The target is the endoribonuclease YbeY from the Parcubacteria group, possibly a single domain of it.

Target sequence: MLTIDLSGRPPRGVTADSMQKLTVAAFRMAGGIGDVHVTFSVVDDRTMMGLNFRHRGVKGTTDVLSFAYGTDKDGWPEPDRDGSHKLLGEIVISRPQVSRQAKKIGRTVADEFSVMVVHGVLHLMGYDHATRWQEDEMFGLQHEILMSQRIIFHP

Starting antibody Fv, numbered sequentially along each chain: VH: EVQLVESGGGLVQPGGSLRLSCAASGFTFGYAYMHWVRQAPGKGLEWVAYIRVSDGDTYYADSVKGRFTISADTSKNTAYLQMNSLRAEDTAVYYCARAALVFYDGQPPKQVLVYWGQGTLVTVSS VL: DIQMTQSPSSLSASVGDRVTITCRASQSINNRLAWYQQKPGKAPKLLIYSASDLYSGVPSRFSGSRSGTDFTLTISSLQPEDFATYYCQQYSSIPFTFGQGTKVEIK

The predicted pose of the binder on its target:
Amino acid sequence: MLTIDLSGRPPRGVTADSMQKLTVAAFRMAGGIGDVHVTFSVVDDRTMMGLNFRHRGVKGTTDVLSFAYGTDKDGWPEPDRDGSHKLLGEIVISRPQVSRQAKKIGRTVADEFSVMVVHGVLHLMGYDHATRWQEDEMFGLQHEILMSQRIIFHP
Amino acid sequence: EVQLVESGGGLVQPGGSLRLSCAASGFTFGYAYMHWVRQAPGKGLEWVAYIRVSDGDTYYADSVKGRFTISADTSKNTAYLQMNSLRAEDTAVYYCARAALVFYDGQPPKQVLVYWGQGTLVTVSS
Amino acid sequence: DIQMTQSPSSLSASVGDRVTITCRASQSINNRLAWYQQKPGKAPKLLIYSASDLYSGVPSRFSGSRSGTDFTLTISSLQPEDFATYYCQQYSSIPFTFGQGTKVEIK
């Protein structure tokens, strides 16, 4: 069974249960098998700005950061362990940044947050959008996942 | 539903060439890990090669290095195995497979071959 | 290269029997071991991954275990559809090597 930990408060209309269902759908549709664990942290812009600078060397906030297991949020290697745990990684989402993005594009905050959940999971699975072909493939899959969970994805 | 359909097998003389195709559907091909696995008649399974479609990275078994080339065409959702300098010992059923990813603590994900095609027969004979 | 030594190479059993197949890795692979079932003229099907995790849709009579570099596939009560050849495969490192197979035949 795929499990999540959630710290911080997601926006109205998003629950730990809905996030877990989205994460399961994203993981399986992206080609994952087995039971994994994902940690979500919902943070403010100040916290996100600090993480974004430490992790990427970039000043300012962003909407989502993903930390695949092999490193922690501070970039230190995880201890080597004999195969008893199946940790996908950590996803950090800025609630204020997501709220601003939702307003700008005419989407509900709940729906935009759900897009960030799926986007974060796909990044933990190794999906990227650095090229046009990668962008088309990743966003196409994102759309399919969100539709499967009856969430309207706004391009 | 994931579907993999191999084609291009046949009879070829030693030293000849053949290209196998694996048409894929039901998943996001551009991020797939696509494999070829072969099985000589009456024998066991032998891994041949894989490609990470997203960046074109390739890996080969020693028995085929320098003779076989795995590739992918994302516009056609198709993986290929170009086989050159064929030898009698390359005679086998060639399976296309797509990996699923399994995640372990402190390790890169590993590939497990979950989806397989039905195979295509290559016979290398005078 | 990691060699996978599978035994027995064949066995005969009756419906209802407990069947045990073993596979030994030449070096540590942790739990990165899969078991496959293959029927004549068909592609292999995944049964077990991570040494002991049952793949979705596989009957619960199949189980896997690990003791160090020794791995076991057990069929608790053999069914008519289980007569097939079984392969172990390590996926710890390239090249991904298979055992030579165990043919399970009707007695």

All structures and binding outcomes here are computational predictions, and none was measured.

## Trial 1

VH Leu101Glu/Phe103Val/Asp105Asn with VL Tyr49Arg sent computed binding far down. VH Leu101 had formed backbone hydrogen bonds with target Gly31 and Ile33, VH Phe103 had nestled against target Phe27, Leu88 and Met125, and VH Asp105 had bonded to the backbone of target His85 and Leu87. VL Tyr49 had covered target Ile33 and Gly34.

The variant could not be placed reliably. Shrinking a hydrophobic anchor and adding charges near target Ile33 are both plausible causes.

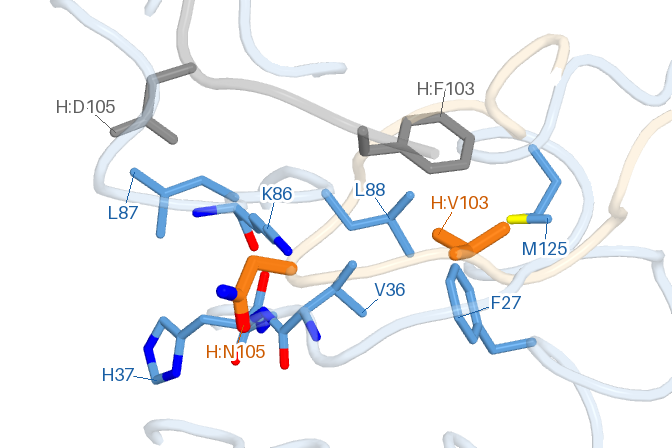
VH Asp105Asn/Phe103Val overlaid on the earlier pose near target Phe27, Leu87, Leu88 and Met125, with old side chains gray, new ones orange and target residues blue. Throughout, dashed lines are the polar contacts of just the one model drawn; the discussion ignores those that don't recur across predictions.

## Trial 2

VL Asn31Thr was predicted to be neutral and was not kept. The asparagine had only grazed target Gly83, and threonine made no lasting contact. The salt bridge from VL Asp53 to target Lys86 also disappeared, suggesting that neither interaction contributed much.

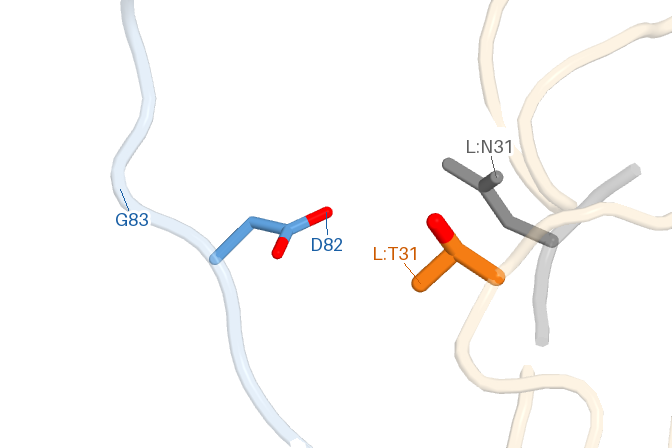
VL Asn31Thr near target Asp82 and Gly83.

## Trial 3

With VH Tyr31Lys/Asp105Glu, predicted binding was much weaker. VH Tyr31, in CDR-H1, had rested against target Tyr127, Gln134, Glu137 and Met138, hydrogen bonding to the backbone of Asp128 and Gln134. Lysine may be a poor substitute for that broad ring despite the nearby acids, but the pose was uncertain and the swap at VH 105 could share the blame.

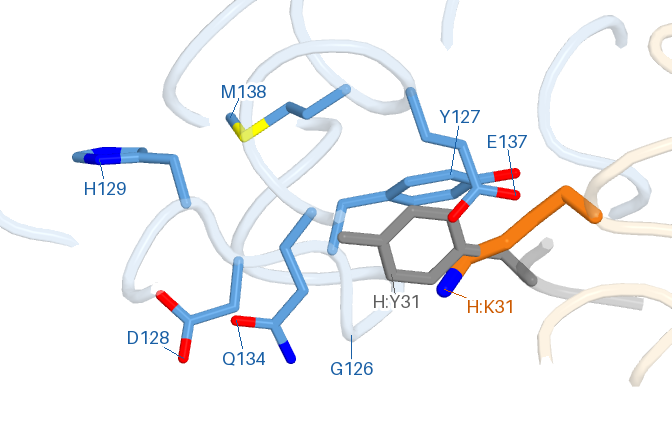
VH Tyr31Lys near target Tyr127, Asp128, Glu137 and Met138.

## Trial 4

VH Tyr31Pro/Leu101Pro/Phe103Tyr plus VL Pro95Arg scored far below the starting design, with no trustworthy pose. Proline lacks a backbone NH and restricts loop shape, so it could have disrupted the pairing of VH 101 with target Gly31 and Ile33. The ring at VH 31 was also gone, while VL Pro95 had had no stable contact to lose.

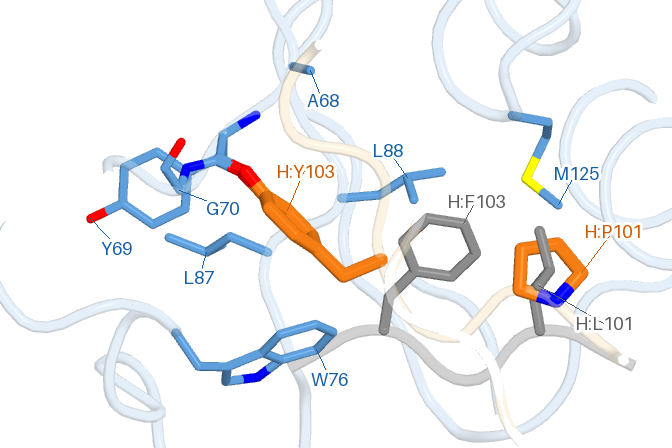
VH Phe103Tyr/Leu101Pro with target Tyr69, Trp76, Leu88 and Met125.

## Trial 5

VH Phe103Ile with VL Asp53Tyr was predicted to be strongly deleterious, and its binding mode was unresolved. Isoleucine is hydrophobic but may not fill the space among target Phe27, Leu88 and Met125 as a ring does. Since trial 2 had lost the VL Asp53 salt bridge at no evident cost, VH 103 is the likelier culprit, though the new tyrosine could also have interfered.

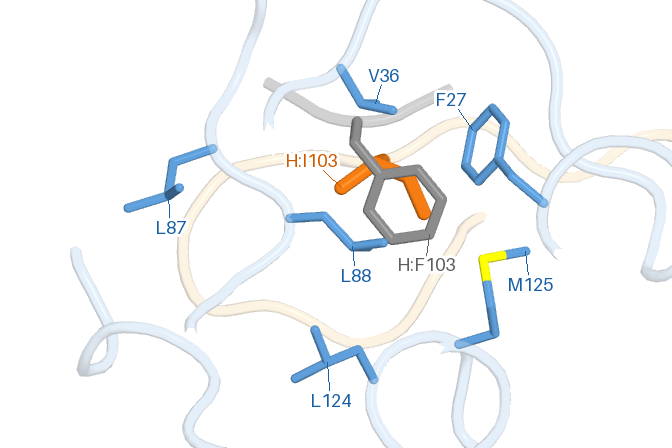
VH Phe103Ile near target Phe27, Val36, Leu88 and Met125.

## Trial 6

Computed binding fell sharply with VH Tyr31Asn/Phe103Tyr. Small, polar asparagine would cover little of target Tyr127 and Met138, while tyrosine at VH 103 brought a hydroxyl into a greasy site. Without a dependable model of the complex, these effects could not be separated.

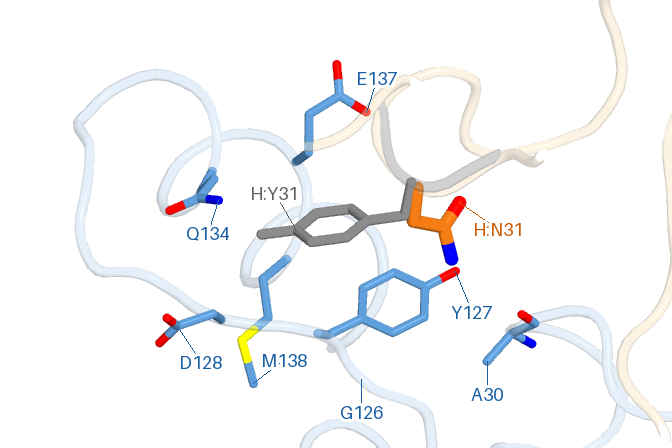
VH Tyr31Asn overlaid on the earlier pose near target Tyr127, Gln134, Glu137 and Met138.

## Trial 7

VH Tyr31Ile/Gln107Thr with VL Asn30Ser/Tyr55Phe scored about level with the starting design, which remained the best design so far. VH Ile31 gave up the tyrosine's hydrogen bonds and leaned on target Ala30, Tyr127 and Leu141, suggesting that nonpolar contact can suffice there.

VH Thr107 gained a backbone bond with target Gly70, VL Ser30 bonded to the backbone of target Arg81, and VL Ser28 to target Asp80. VL Phe55 lost a faint contact with target Ile33. Gains and losses may have cancelled.

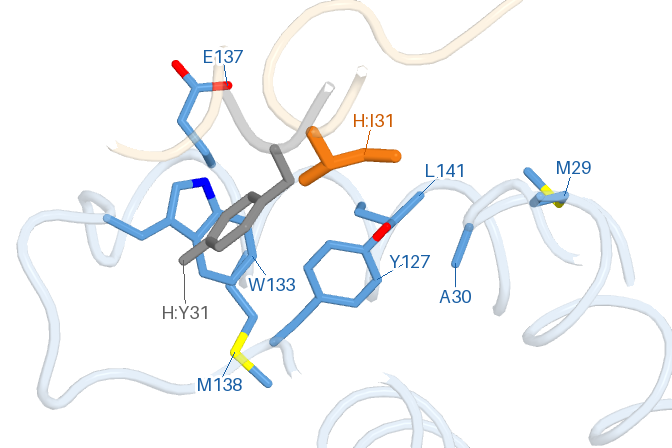
VH Tyr31Ile near target Ala30, Tyr127, Met138 and Leu141.

## Trial 8

VH Asp105Glu/Lys110Leu made predicted binding far weaker and left the pose in doubt. VH Lys110 had no persistent target contact, whereas VH Asp105 had held the target's His85 to Leu87 stretch. The longer acid or a change in CDR-H3 shape could be responsible, but the contacts don't settle it.

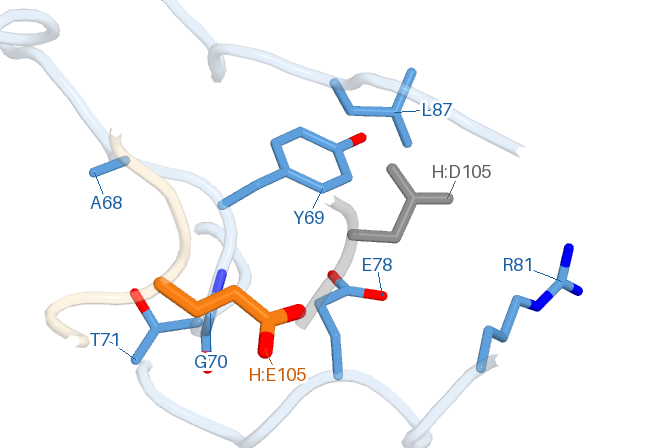
VH Asp105Glu overlaid on the earlier pose near target Tyr69, Glu78, Arg81 and Leu87.

## Trial 9

For VH Thr28Asp/Tyr31Glu/Leu101Lys/Val102Ala, computed binding dropped steeply and no convincing complex emerged. VH Thr28 and Tyr31 had both touched target Glu137, so acids there might be repelled. The other swaps added charge and removed hydrophobic bulk beside target Ile33, which VH Val102 had covered.

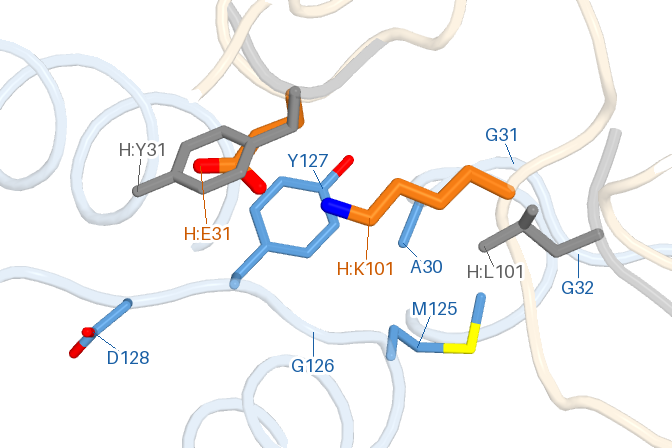
VH Tyr31Glu/Leu101Lys overlaid on the earlier pose near target Gly31, Met125, Tyr127 and Asp128.

## Trial 10

VH Tyr31Phe was predicted to be beneficial and became the best design so far. Removing the hydroxyl cost the bonds to the backbone of target Asp128 and Gln134, but the ring kept target Tyr127, Glu137 and Met138 and reached Leu141. Elsewhere, VH Asp105 picked up target Tyr69.

This lone swap suggests that settling into the hydrophobic patch was worth more than the hydroxyl's hydrogen bonds.

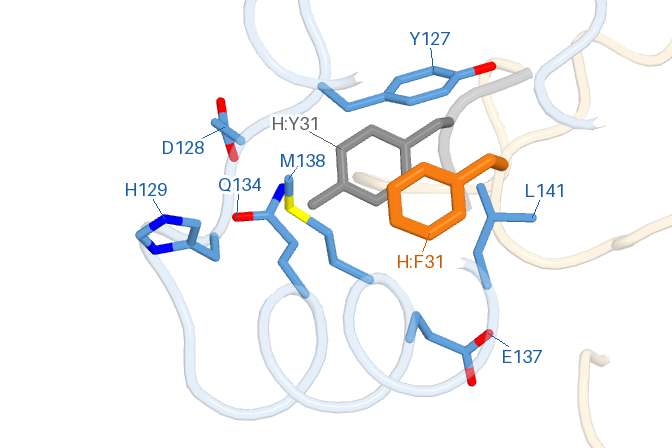
VH Tyr31Phe near target Tyr127, Glu137, Met138 and Leu141.

## Trial 11

Computed binding went up again with VH Ser54Trp/Phe103Tyr, and both swaps were carried forward. In CDR-H2, serine had only brushed target Trp133 and Gln134. Tryptophan spread across target Tyr127, Trp133, Gln134, Glu137 and Met138, and hydrogen bonded with Gln134 and the Asp128 backbone, a partner VH Tyr31 once had.

VH Tyr103 kept the phenylalanine's neighbors and added a bond to the backbone of target Met125, so tyrosine can fit there despite trials 4 and 6. The tryptophan's broad coverage probably mattered more, though neither swap was tested alone.

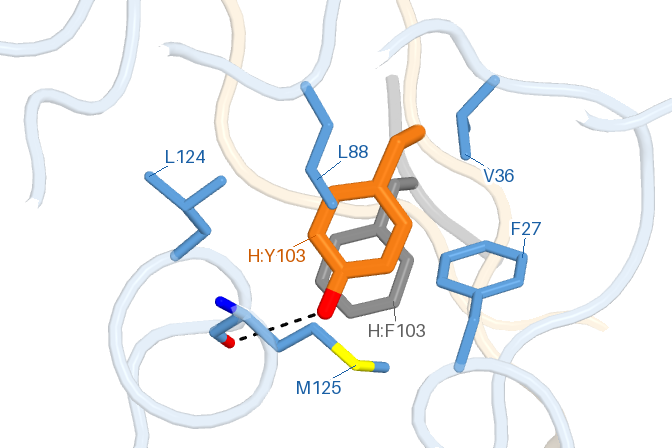
VH Phe103Tyr near target Phe27, Leu88 and Met125.

## Trial 12

VH Gly30Phe/Phe31Trp scored below the best design so far. VH Phe30 turned glancing contact into packing against target Trp133, Gln134 and Glu137, and VH Trp31 added target Gln134 and a bond to the Glu137 backbone. However, VH Trp54 lost target Tyr127, Trp133 and its Asp128 bond. The large rings apparently competed for one surface.

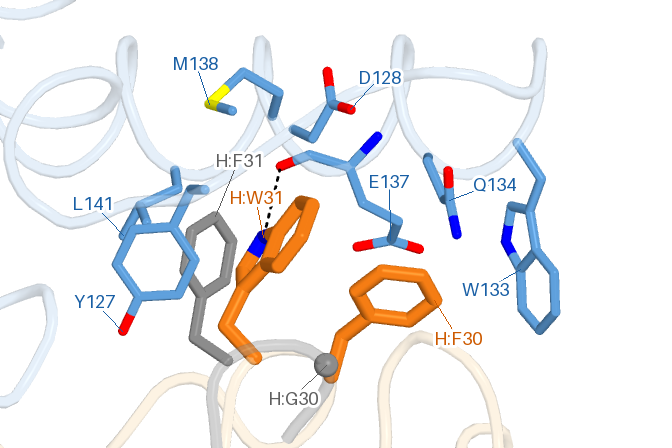
VH Phe31Trp/Gly30Phe near target Tyr127, Trp133, Gln134 and Glu137.

## Trial 13

VH Thr28Ile weakened predicted binding and was dropped. Threonine had lightly touched target Glu137, Leu141 and Glu144, and isoleucine pressed more firmly on the last two. The added contact doesn't explain the decline, though a small polar residue may suit this acidic edge better.

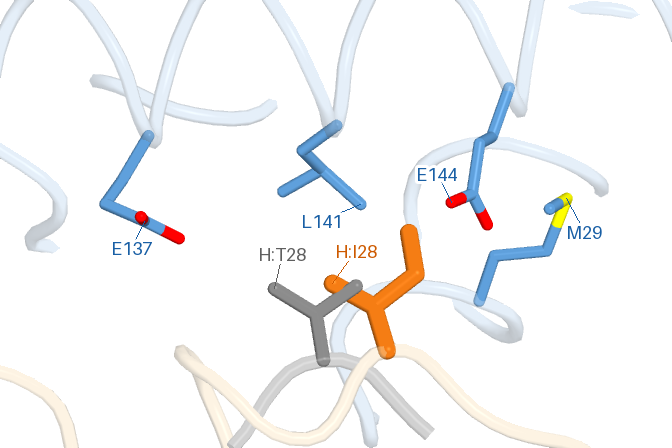
VH Thr28Ile near target Glu137, Leu141 and Glu144.

## Trial 14

VH Phe31Tyr/Tyr104Phe with VL Asn31Asp/Tyr49Phe scored far below the best design so far. VH Tyr31 regained its bonds to the backbone of target Asp128 and Gln134 but left Leu141. Meanwhile VH Trp54 lost its bonds to those same residues and its contact with target Tyr127, which suggests competition.

VL Phe49 could no longer bond to target Gly34, VH Phe104 lost a slight contact with target Lys86, and VL Asp31 just reached target Arg81. New contacts from VL Arg32 to target Glu78 and from VH Asp105 to target Lys86 did not compensate.

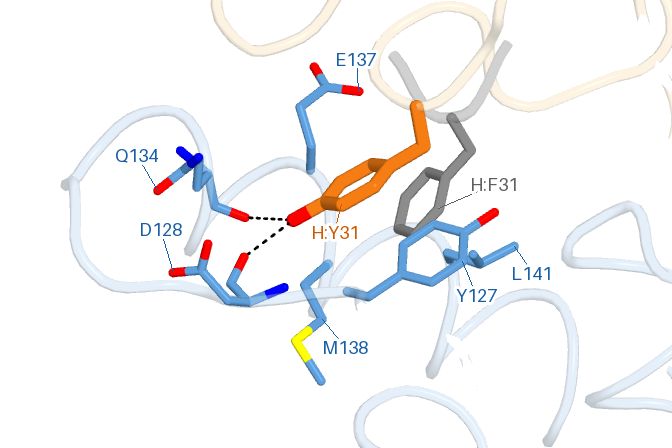
VH Phe31Tyr near target Tyr127, Asp128, Gln134 and Leu141.

## Trial 15

With VH Arg52Lys/Tyr103Phe/Asp105Glu and VL Ile94Thr, predicted binding was stronger, and all four swaps were kept. VH Glu105 traded a bond to the backbone of target Leu87 for packing and backbone pairing with His85. VH Phe103 held its hydrophobic site without the bond to target Met125. VH Lys52 newly skimmed target Gly126, while VL 94 stayed clear of the target.

VH Trp54 also gained packing against target Asp128, and VL Asn30 bonded to the backbone of target Arg81, although VL Tyr49 lost its Gly34 bond. No single swap can be credited. Glutamate at VH 105 had featured in two steep drops, so its effect may depend on its companions.

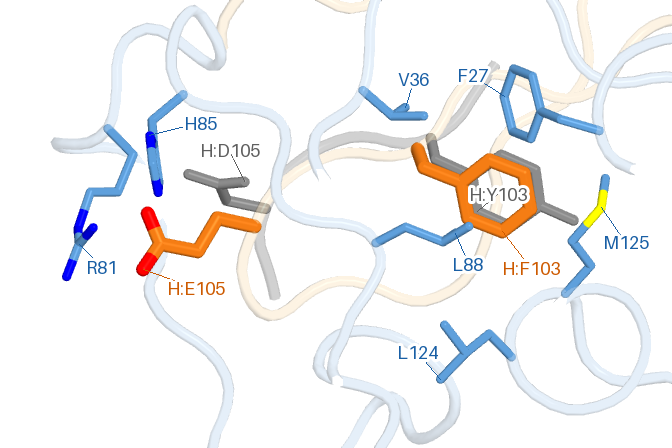
VH Tyr103Phe/Asp105Glu near target Phe27, His85, Leu88 and Met125.

## What the target wants from a binder

The best design overall came from trial 15, with a confidently modelled interface and far stronger predicted binding than the start. It carried VH Tyr31Phe/Arg52Lys/Ser54Trp/Asp105Glu and VL Ile94Thr.

Final design: VH: EVQLVESGGGLVQPGGSLRLSCAASGFTFGFAYMHWVRQAPGKGLEWVAYIKVWDGDTYYADSVKGRFTISADTSKNTAYLQMNSLRAEDTAVYYCARAALVFYEGQPPKQVLVYWGQGTLVTVSS VL: DIQMTQSPSSLSASVGDRVTITCRASQSINNRLAWYQQKPGKAPKLLIYSASDLYSGVPSRFSGSRSGTDFTLTISSLQPEDFATYYCQQYSSTPFTFGQGTKVEIK

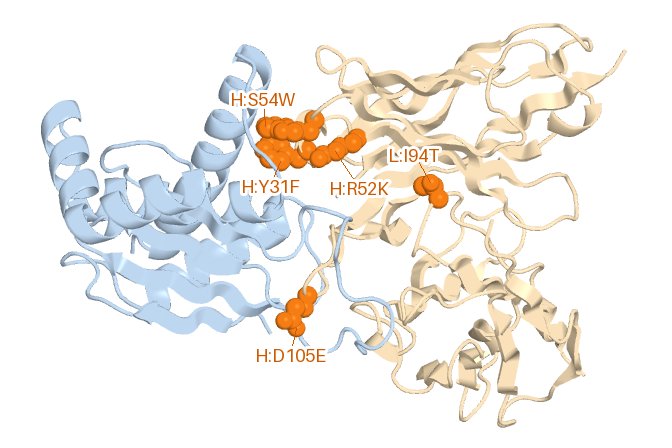
The final complex, with the target pale blue, the binder pale orange and side chains that differ from the start as orange spheres.

The predictions favor phenylalanine at VH 31 against target Tyr127, Met138 and Leu141, beside a tryptophan at VH 54 that covers target Trp133 and Gln134 and bonds to the Asp128 backbone. They also favor phenylalanine or tyrosine at VH 103, among target Phe27, Leu88 and Met125.

The best-scoring designs kept nonpolar residues at VH 100 to 102 and tyrosine at VL 49 around target Ile33, with VH Leu101 pairing through its backbone. Either aspartate or glutamate could serve at VH 105, near target His85, depending on context.

The predictions argue against isoleucine at VH 28 and, on evidence from combined swaps only, against charged, small polar or proline residues at VH 31, charge or proline at VH 101, and aliphatic residues at VH 103. Extra bulk or hydrogen bonds around VH 30 and 31 were disfavored when they came at the expense of VH Trp54.